Interviewer: The target is a PilZ domain-containing protein from Acidobacteriota: MPVKASWIDEESGKKVNVLGTTENIGESSALVNLEVLPPVGSEVKLRILEEEKTIIEVSTKVIRVERDPSKPLAALSVLVNLKKWKDVAMEAAQKWVTRHWQLNYEEEWVN

The starting design is a nanobody: QVQLQESGGGLVQAGGSLRLSCAASGSYSDSYFMTWYRQAPGKQREWVATMFSDGDTAYASSVEGRFTLSRDNAKNTVYLQMNSLKPEDTAVYYCNLDDEDGDYWGQGTQVTVSS

Folding the sequences together gives this model.
Amino acid sequence: MPVKASWIDEESGKKVNVLGTTENIGESSALVNLEVLPPVGSEVKLRILEEEKTIIEVSTKVIRVERDPSKPLAALSVLVNLKKWKDVAMEAAQKWVTRHWQLNYEEEWVN
Amino acid sequence: QVQLQESGGGLVQAGGSLRLSCAASGSYSDSYFMTWYRQAPGKQREWVATMFSDGDTAYASSVEGRFTLSRDNAKNTVYLQMNSLKPEDTAVYYCNLDDEDGDYWGQGTQVTVSS
């Protein structure tokens, strides 16, 4: 899913906005591919986008970064708005289970 | 447009308490973060605490257990209750409101903790 990550640049004191995508989503975490990586230990505001609209926003802490130039990744731990974040993650998991269930049952019923 | 007004800073002895206020006025979305940052002389700006619009909160480890966020919705004001203050807490404290469309800052309020 597309994301927008925002944090305060330590040197300038200004807000930075970086686009990226989710690589993985957990109940209290996200692994994100970002064009620019935030500092480890910093507070990052993460927005998940659907059709260019924010569907959820959370405050996170950077646990680690992976500086592969072809796939830079930040591991984020969700700090604030965790209940709504869990709803997003659980809904995504439920959609996967429901889709798997539908494909199995639809194949049996149609065939 | 959002305007933020900080207040409640001052001089206090170590072990004492202060309560900072951040009053928000203007129009902003129902989904936002209110964040306190602080900056000591010669140091980089440091995250202190964040409140989401539904009241969920998080704190930096250096202040957890000593600082508490609260909110008065009737006054559109977020409070930072600072207890057991240490000289290391001496800084200018800034209030920030962040929603999808805007990033707004107060002027800062000085907190000085003497030993």

How does it sit on the target?

Designer: Every structure here, and every gain, loss or lack of change, is a computed estimate rather than a measurement. Residues are numbered sequentially along each chain, not by an antibody scheme.

The nanobody lies across the target's strands. Its Phe33, in the CDR1 loop, rests among target Lys45, Glu57, Val58, Ser59 and Val80. CDR2 covers the target's stretch from Leu79 to Leu82, while Asp98 in CDR3 forms salt bridges with target Lys15 and Arg47. The framework joins in too, with Tyr37 and Trp105 against target Ile8, and Trp47 against target Glu43 and Leu79.

Interviewer: Call the best design so far the template, with each swap made in that binder. What does phenylalanine 33 to methionine do?

Designer: The modelled interaction gets far weaker. Phe33 lays a flat ring across the target's strands, and with methionine the nanobody has no reliable placement. A flexible chain probably cannot stand in for that rigid surface.

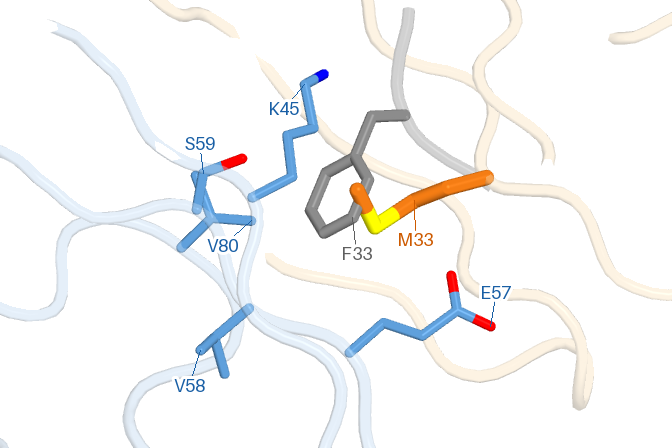
Phenylalanine 33 to methionine, with the old side chain gray, the new one orange, and target Lys45, Glu57, Val58, Ser59 and Val80 blue. These views use one predicted model apiece and draw its polar contacts as dashes; some don't hold up in repeat predictions, and the text doesn't count them.

Interviewer: And phenylalanine 33 to tyrosine?

Designer: Again the modelled interaction is much weaker. Tyrosine keeps the ring, yet the pose becomes uncertain. The patch around target Val58 and Val80 may have no room or partner for the added hydroxyl.

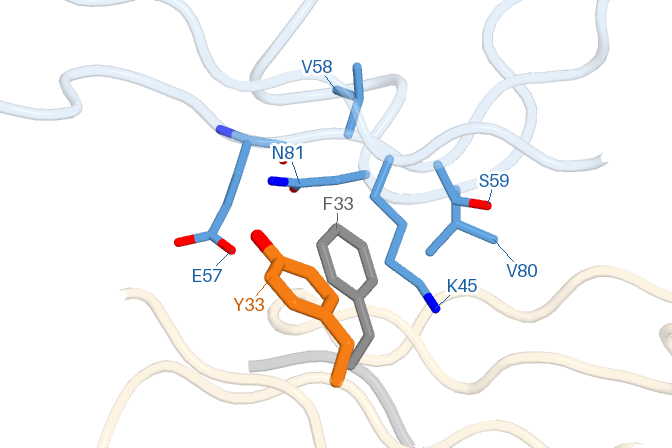
Phenylalanine 33 to tyrosine, overlaid on the earlier pose near target Lys45, Glu57, Val58, Ser59, Val80 and Asn81.

Interviewer: In CDR3, what about aspartate 99 to tryptophan?

Designer: That greatly weakens the modelled interaction. Asp99 only grazes target Lys15 and Arg47, and the tryptophan design finds no dependable pose. Such light contacts explain little, though the bulky ring might disturb the loop carrying Asp98.

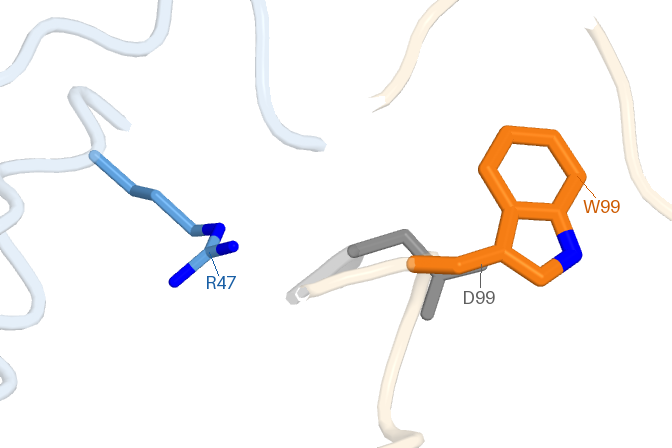
Aspartate 99 to tryptophan, overlaid on the earlier pose beside target Arg47.

Interviewer: How does phenylalanine 52 to leucine fare, in CDR2?

Designer: The modelled interaction gets weaker. Leucine touches target Glu57, Val80 and Asn81, as the ring does, but hydrogen bonds from binder Thr35 to target Lys45 and binder Thr50 to target Glu43 disappear. Its different shape may shift the neighbouring fit.

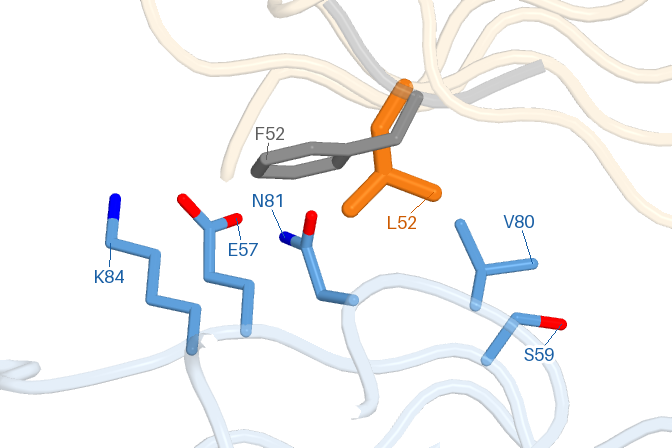
Phenylalanine 52 to leucine, with target Glu57, Ser59, Val80, Asn81 and Lys84.

Interviewer: What comes of phenylalanine 33 to proline?

Designer: A far weaker modelled interaction, with no trustworthy pose. Proline removes the ring that spans target Lys45 to Val80 and also constrains the backbone. Taken with methionine and tyrosine, this suggests a close match to phenylalanine's shape.

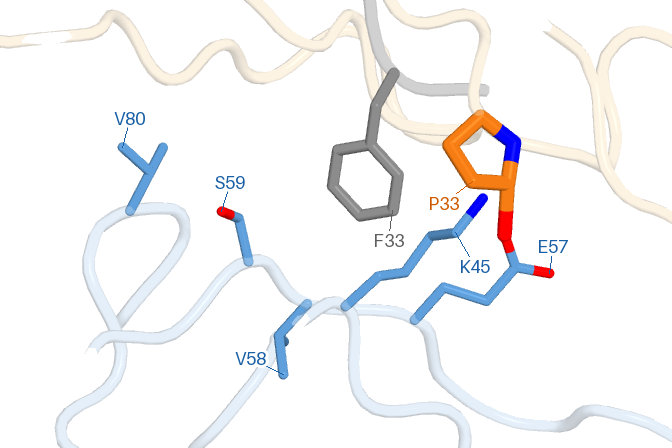
Phenylalanine 33 to proline, among target Lys45, Glu57, Val58, Ser59 and Val80.

Interviewer: And aspartate 99 to threonine?

Designer: The modelled interaction gets stronger, and this design becomes the template. Threonine, small and uncharged, skims target Lys15 and Arg47 just as aspartate does. Binder Tyr37 and Thr50 even lose hydrogen bonds to target Glu43, so the contacts do not explain the gain.

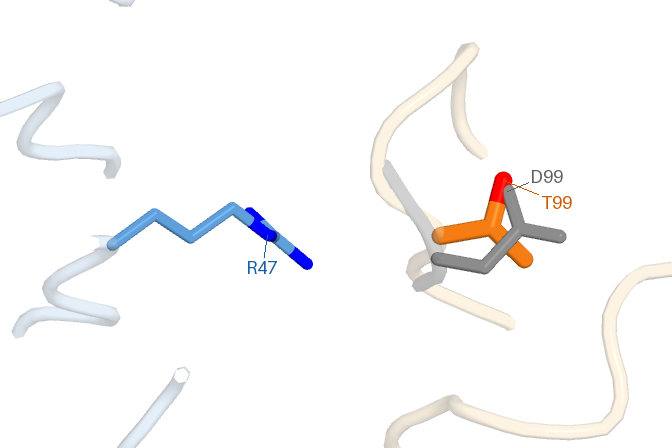
Aspartate 99 to threonine, beside target Arg47.

Interviewer: What does aspartate 103 to glutamate do in CDR3?

Designer: It makes the modelled interaction far weaker. Asp103 lies against target Lys15, whereas the glutamate design cannot be placed with confidence. The charge is unchanged, so side-chain length seems to matter.

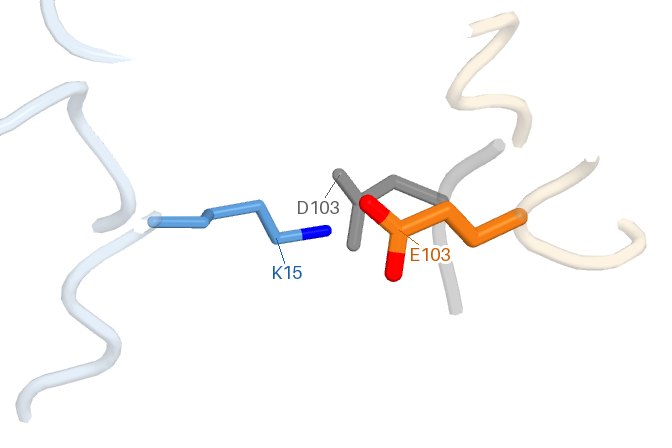
Aspartate 103 to glutamate, beside target Lys15.

Interviewer: What about phenylalanine 52 to asparagine?

Designer: On this template, the modelled interaction weakens. The smaller, polar side chain keeps contact with target Val80 but gives up Glu57 and Asn81. Binder Tyr37 gains a hydrogen bond to target Lys45, and binder Asp54 a salt bridge with target Lys84, apparently without making up the difference here.

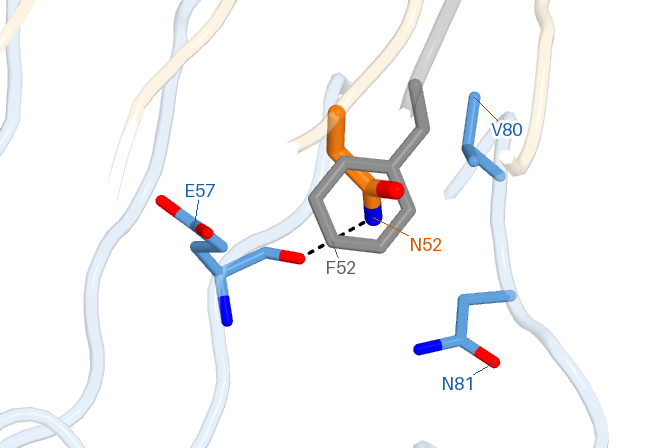
Phenylalanine 52 to asparagine, with target Glu57, Val80 and Asn81.

Interviewer: Further along CDR2, how does alanine 58 to tryptophan fare?

Designer: The modelled interaction comes out much weaker. Alanine's methyl group sits against target Leu79, and with tryptophan no convincing pose emerges. There is probably too little space for a large side chain.

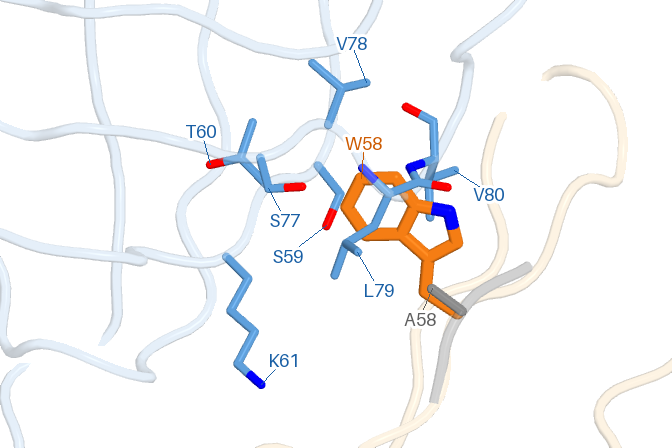
Alanine 58 to tryptophan, overlaid on the earlier pose near target Ser59 to Lys61 and Ser77 to Val80.

Interviewer: And aspartate 103 to asparagine?

Designer: That swap sharply weakens the modelled interaction. Asparagine is about aspartate's size but brings no negative charge to target Lys15, and the placement becomes unreliable. Alongside the glutamate result, this suggests that both charge and reach count.

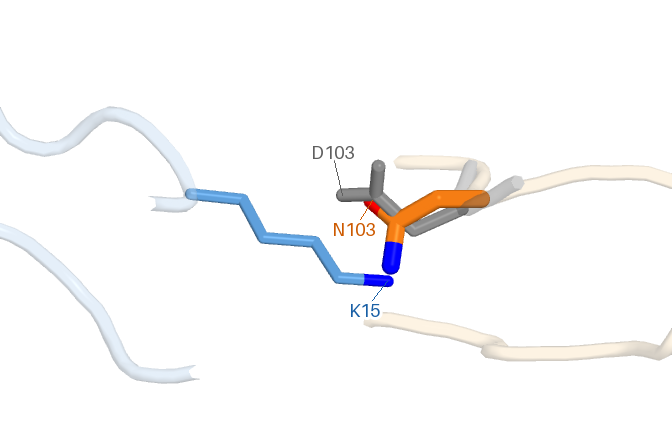
Aspartate 103 to asparagine, overlaid on the earlier pose beside target Lys15.

Interviewer: What happens with aspartate 56 to phenylalanine, in CDR2?

Designer: The modelled interaction gets far weaker. In the template, Asp56 touches target Val80 and hydrogen-bonds to the backbone of Asn81. A phenyl ring cannot make such a bond and adds bulk, either of which could be why the pose is left unresolved.

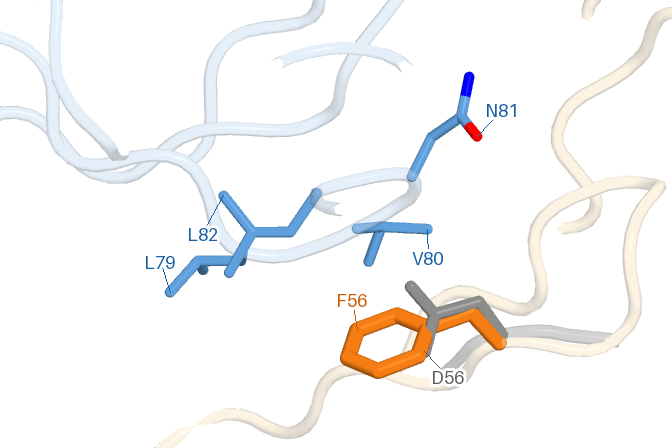
Aspartate 56 to phenylalanine, overlaid on the earlier pose near target Leu79, Val80, Asn81 and Leu82.

Interviewer: And its neighbour, threonine 57 to serine?

Designer: This strengthens the modelled interaction, so the template now carries Ser57 and Thr99. Threonine brushes target Leu79 and Val80, while serine, a methyl group smaller, brushes only Val80. Binder Arg45 now meets target Gly13, and binder Thr50 regains its hydrogen bond to target Glu43, so the benefit may be indirect.

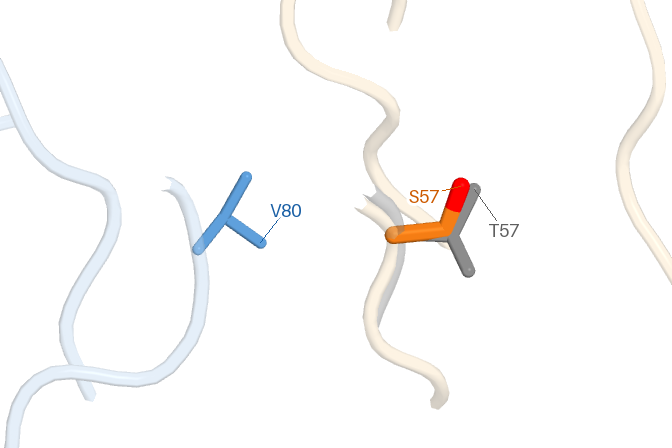
Threonine 57 to serine, beside target Val80.

Interviewer: What does aspartate 103 to serine do?

Designer: It leaves the modelled interaction far weaker. In this template Asp103 forms a salt bridge with target Lys15, while serine keeps no consistent contact. Binder Arg45 also loses its backbone hydrogen bond with target Glu10 and its contact with Gly13. A short, neutral side chain seems unable to hold this region in place.

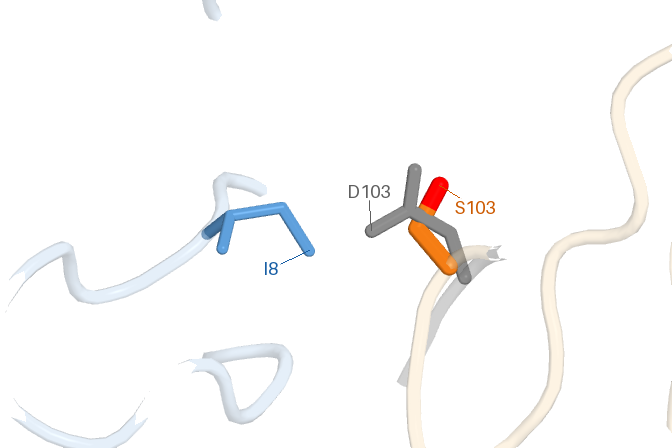
Aspartate 103 to serine, with the old binder overlaid on the new pose near target Ile8.

Interviewer: How does phenylalanine 52 to asparagine fare on the present template?

Designer: Here the modelled interaction gets stronger, and Asn52 joins Ser57 and Thr99 in the template. The ring's contacts with target Glu57 and Asn81 give way to asparagine against Val80. Binder Asp54 gains its salt bridge with target Lys84, while binder Thr50 loses its bond to target Glu43 and binder Asp103 its salt bridge with target Lys15.

The Asp54 bridge appears both times this swap is made, so it cannot alone explain the reversal. The two templates differ only at position 57, which suggests that these CDR2 positions influence each other.

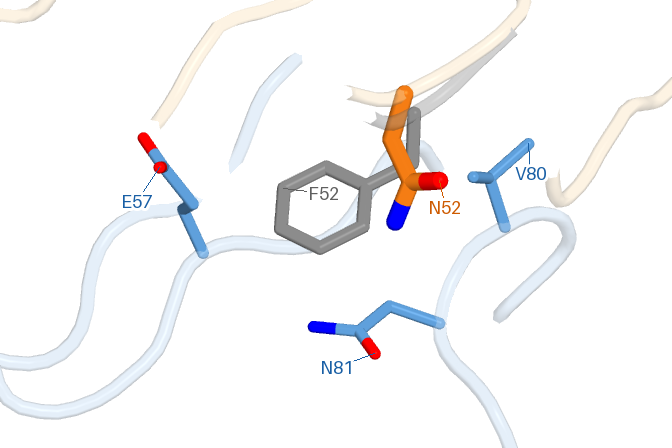
Phenylalanine 52 to asparagine, near target Glu57, Val80 and Asn81.

Interviewer: And asparagine 52 to aspartate?

Designer: The modelled interaction becomes much weaker. Both side chains rest against target Val80, so the contacts offer no explanation. A negative charge may be unwelcome near target Glu57 and the binder's own Asp54 and Asp56.

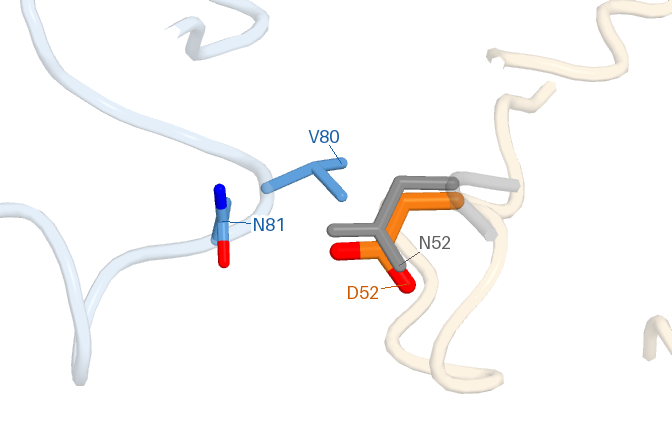
Asparagine 52 to aspartate, with target Val80 and Asn81.

Interviewer: What about threonine 99 to aspartate, restoring the starting residue?

Designer: The modelled interaction is essentially unchanged, and the template keeps Thr99. Threonine grazes target Lys15 and Arg47, and aspartate only Arg47. Threonine's earlier advantage apparently depends on the rest of the sequence.

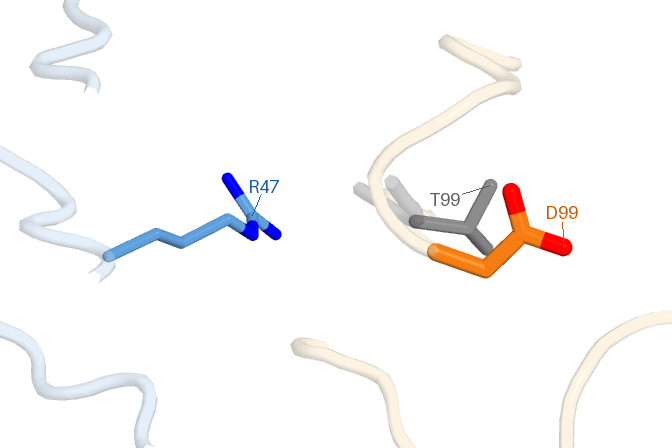
Threonine 99 to aspartate, beside target Arg47.

Interviewer: Next to it, what does aspartate 98 to glutamine do?

Designer: It greatly weakens the modelled interaction. The salt bridges with target Lys15 and Arg47 vanish, and neutral glutamine instead touches Lys45 and hydrogen-bonds to Glu57. Binder Ser31 and Glu100 lose their hydrogen bonds to target Glu57 and Thr54, respectively. Binder Thr50 reaches target Val80 and binder Asp103 pairs with target Lys15, but these seem poor substitutes for an acid between two basic residues.

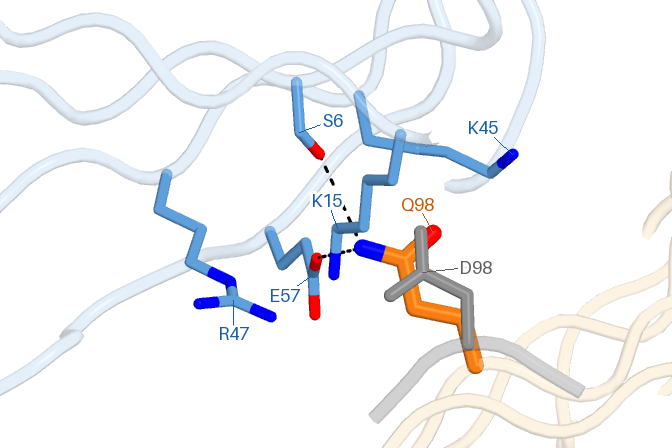
Aspartate 98 to glutamine, among target Ser6, Lys15, Lys45, Arg47 and Glu57.

Interviewer: And aspartate 54 to proline, in CDR2?

Designer: A far weaker modelled interaction results. The salt bridge with Lys84, on a target helix, is lost, and proline only skims that lysine and Glu57. Binder Phe33 and Asn52 leave target Val80, while binder Ser31 and Phe33 pick up target Arg47, and Ser31 also meets target Thr54. Lost charge or a stiffer loop could be behind this shift.

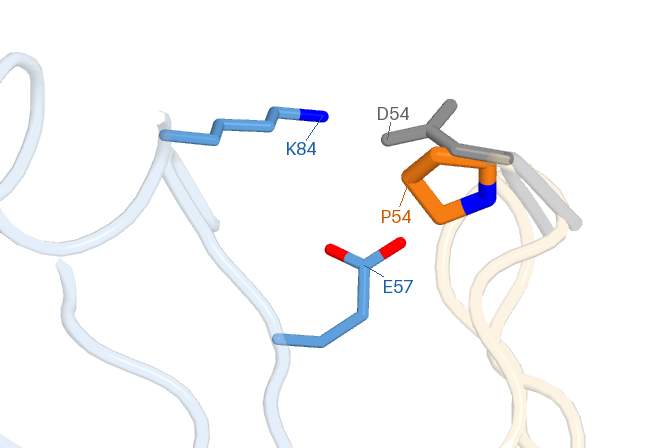
Aspartate 54 to proline, with the old binder overlaid on the new pose near target Glu57 and Lys84.

Interviewer: What comes of alanine 58 to valine?

Designer: The modelled interaction gets much weaker. Valine keeps alanine's contact with target Leu79 and adds Val80, but binder Phe33 and Asn52 both lose Val80. Binder Phe33 gains target Arg47, and binder Tyr37 and Thr50 gain hydrogen bonds to target Lys45 and Glu43, without offsetting the loss. As with tryptophan, extra bulk probably disrupts the surrounding fit.

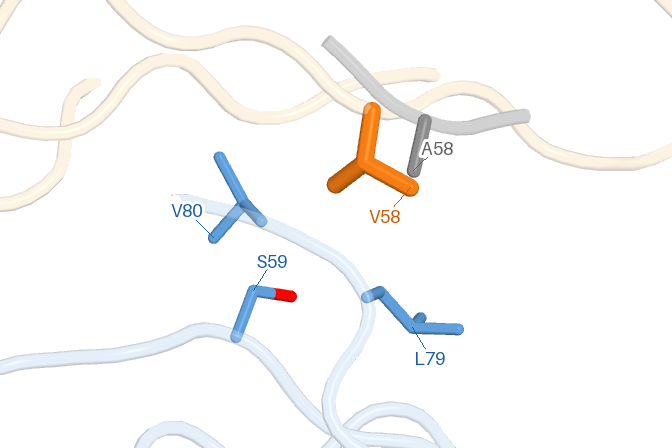
Alanine 58 to valine, with target Ser59, Leu79 and Val80.

Interviewer: Which design comes out best overall?

Designer: The one combining phenylalanine 52 to asparagine, threonine 57 to serine and aspartate 99 to threonine. Its modelled interaction is far stronger than the starting design's, and its interface is predicted with confidence.

Its sequence is: QVQLQESGGGLVQAGGSLRLSCAASGSYSDSYFMTWYRQAPGKQREWVATMNSDGDSAYASSVEGRFTLSRDNAKNTVYLQMNSLKPEDTAVYYCNLDTEDGDYWGQGTQVTVSS

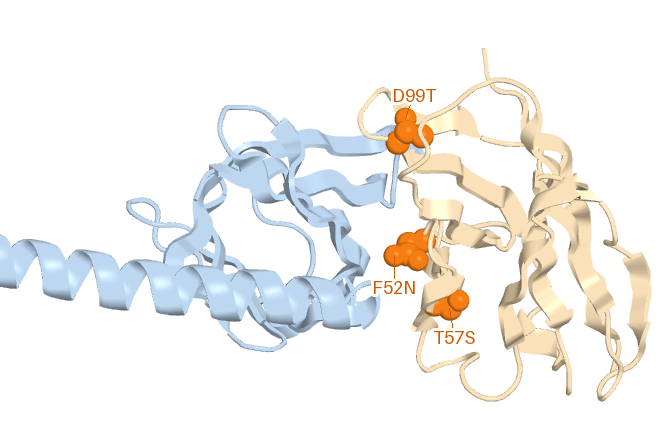
The whole final complex, with the target pale blue, the binder pale orange, and the changed side chains Asn52, Ser57 and Thr99 as orange spheres.

Interviewer: So what does this target want from a binder?

Designer: The predictions favor phenylalanine at binder position 33, lying across the strands and reaching target Val80. Around it they favor aspartates: Asp98 between target Lys15 and Arg47, Asp103 against Lys15, Asp54 paired with Lys84, and Asp56 at the backbone of Asn81. Framework aromatics cover target Ile8 and Leu79, though no swap tests them.

In CDR2 they favor small residues, Ala58 and Ser57, with neutral Asn52 once Ser57 is present. Position 99 accepts threonine or aspartate in that setting.

They argue against replacing Phe33, even with tyrosine, and against removing the interface aspartates, lengthening Asp103, enlarging Ala58, putting tryptophan at 99 or adding negative charge at 52.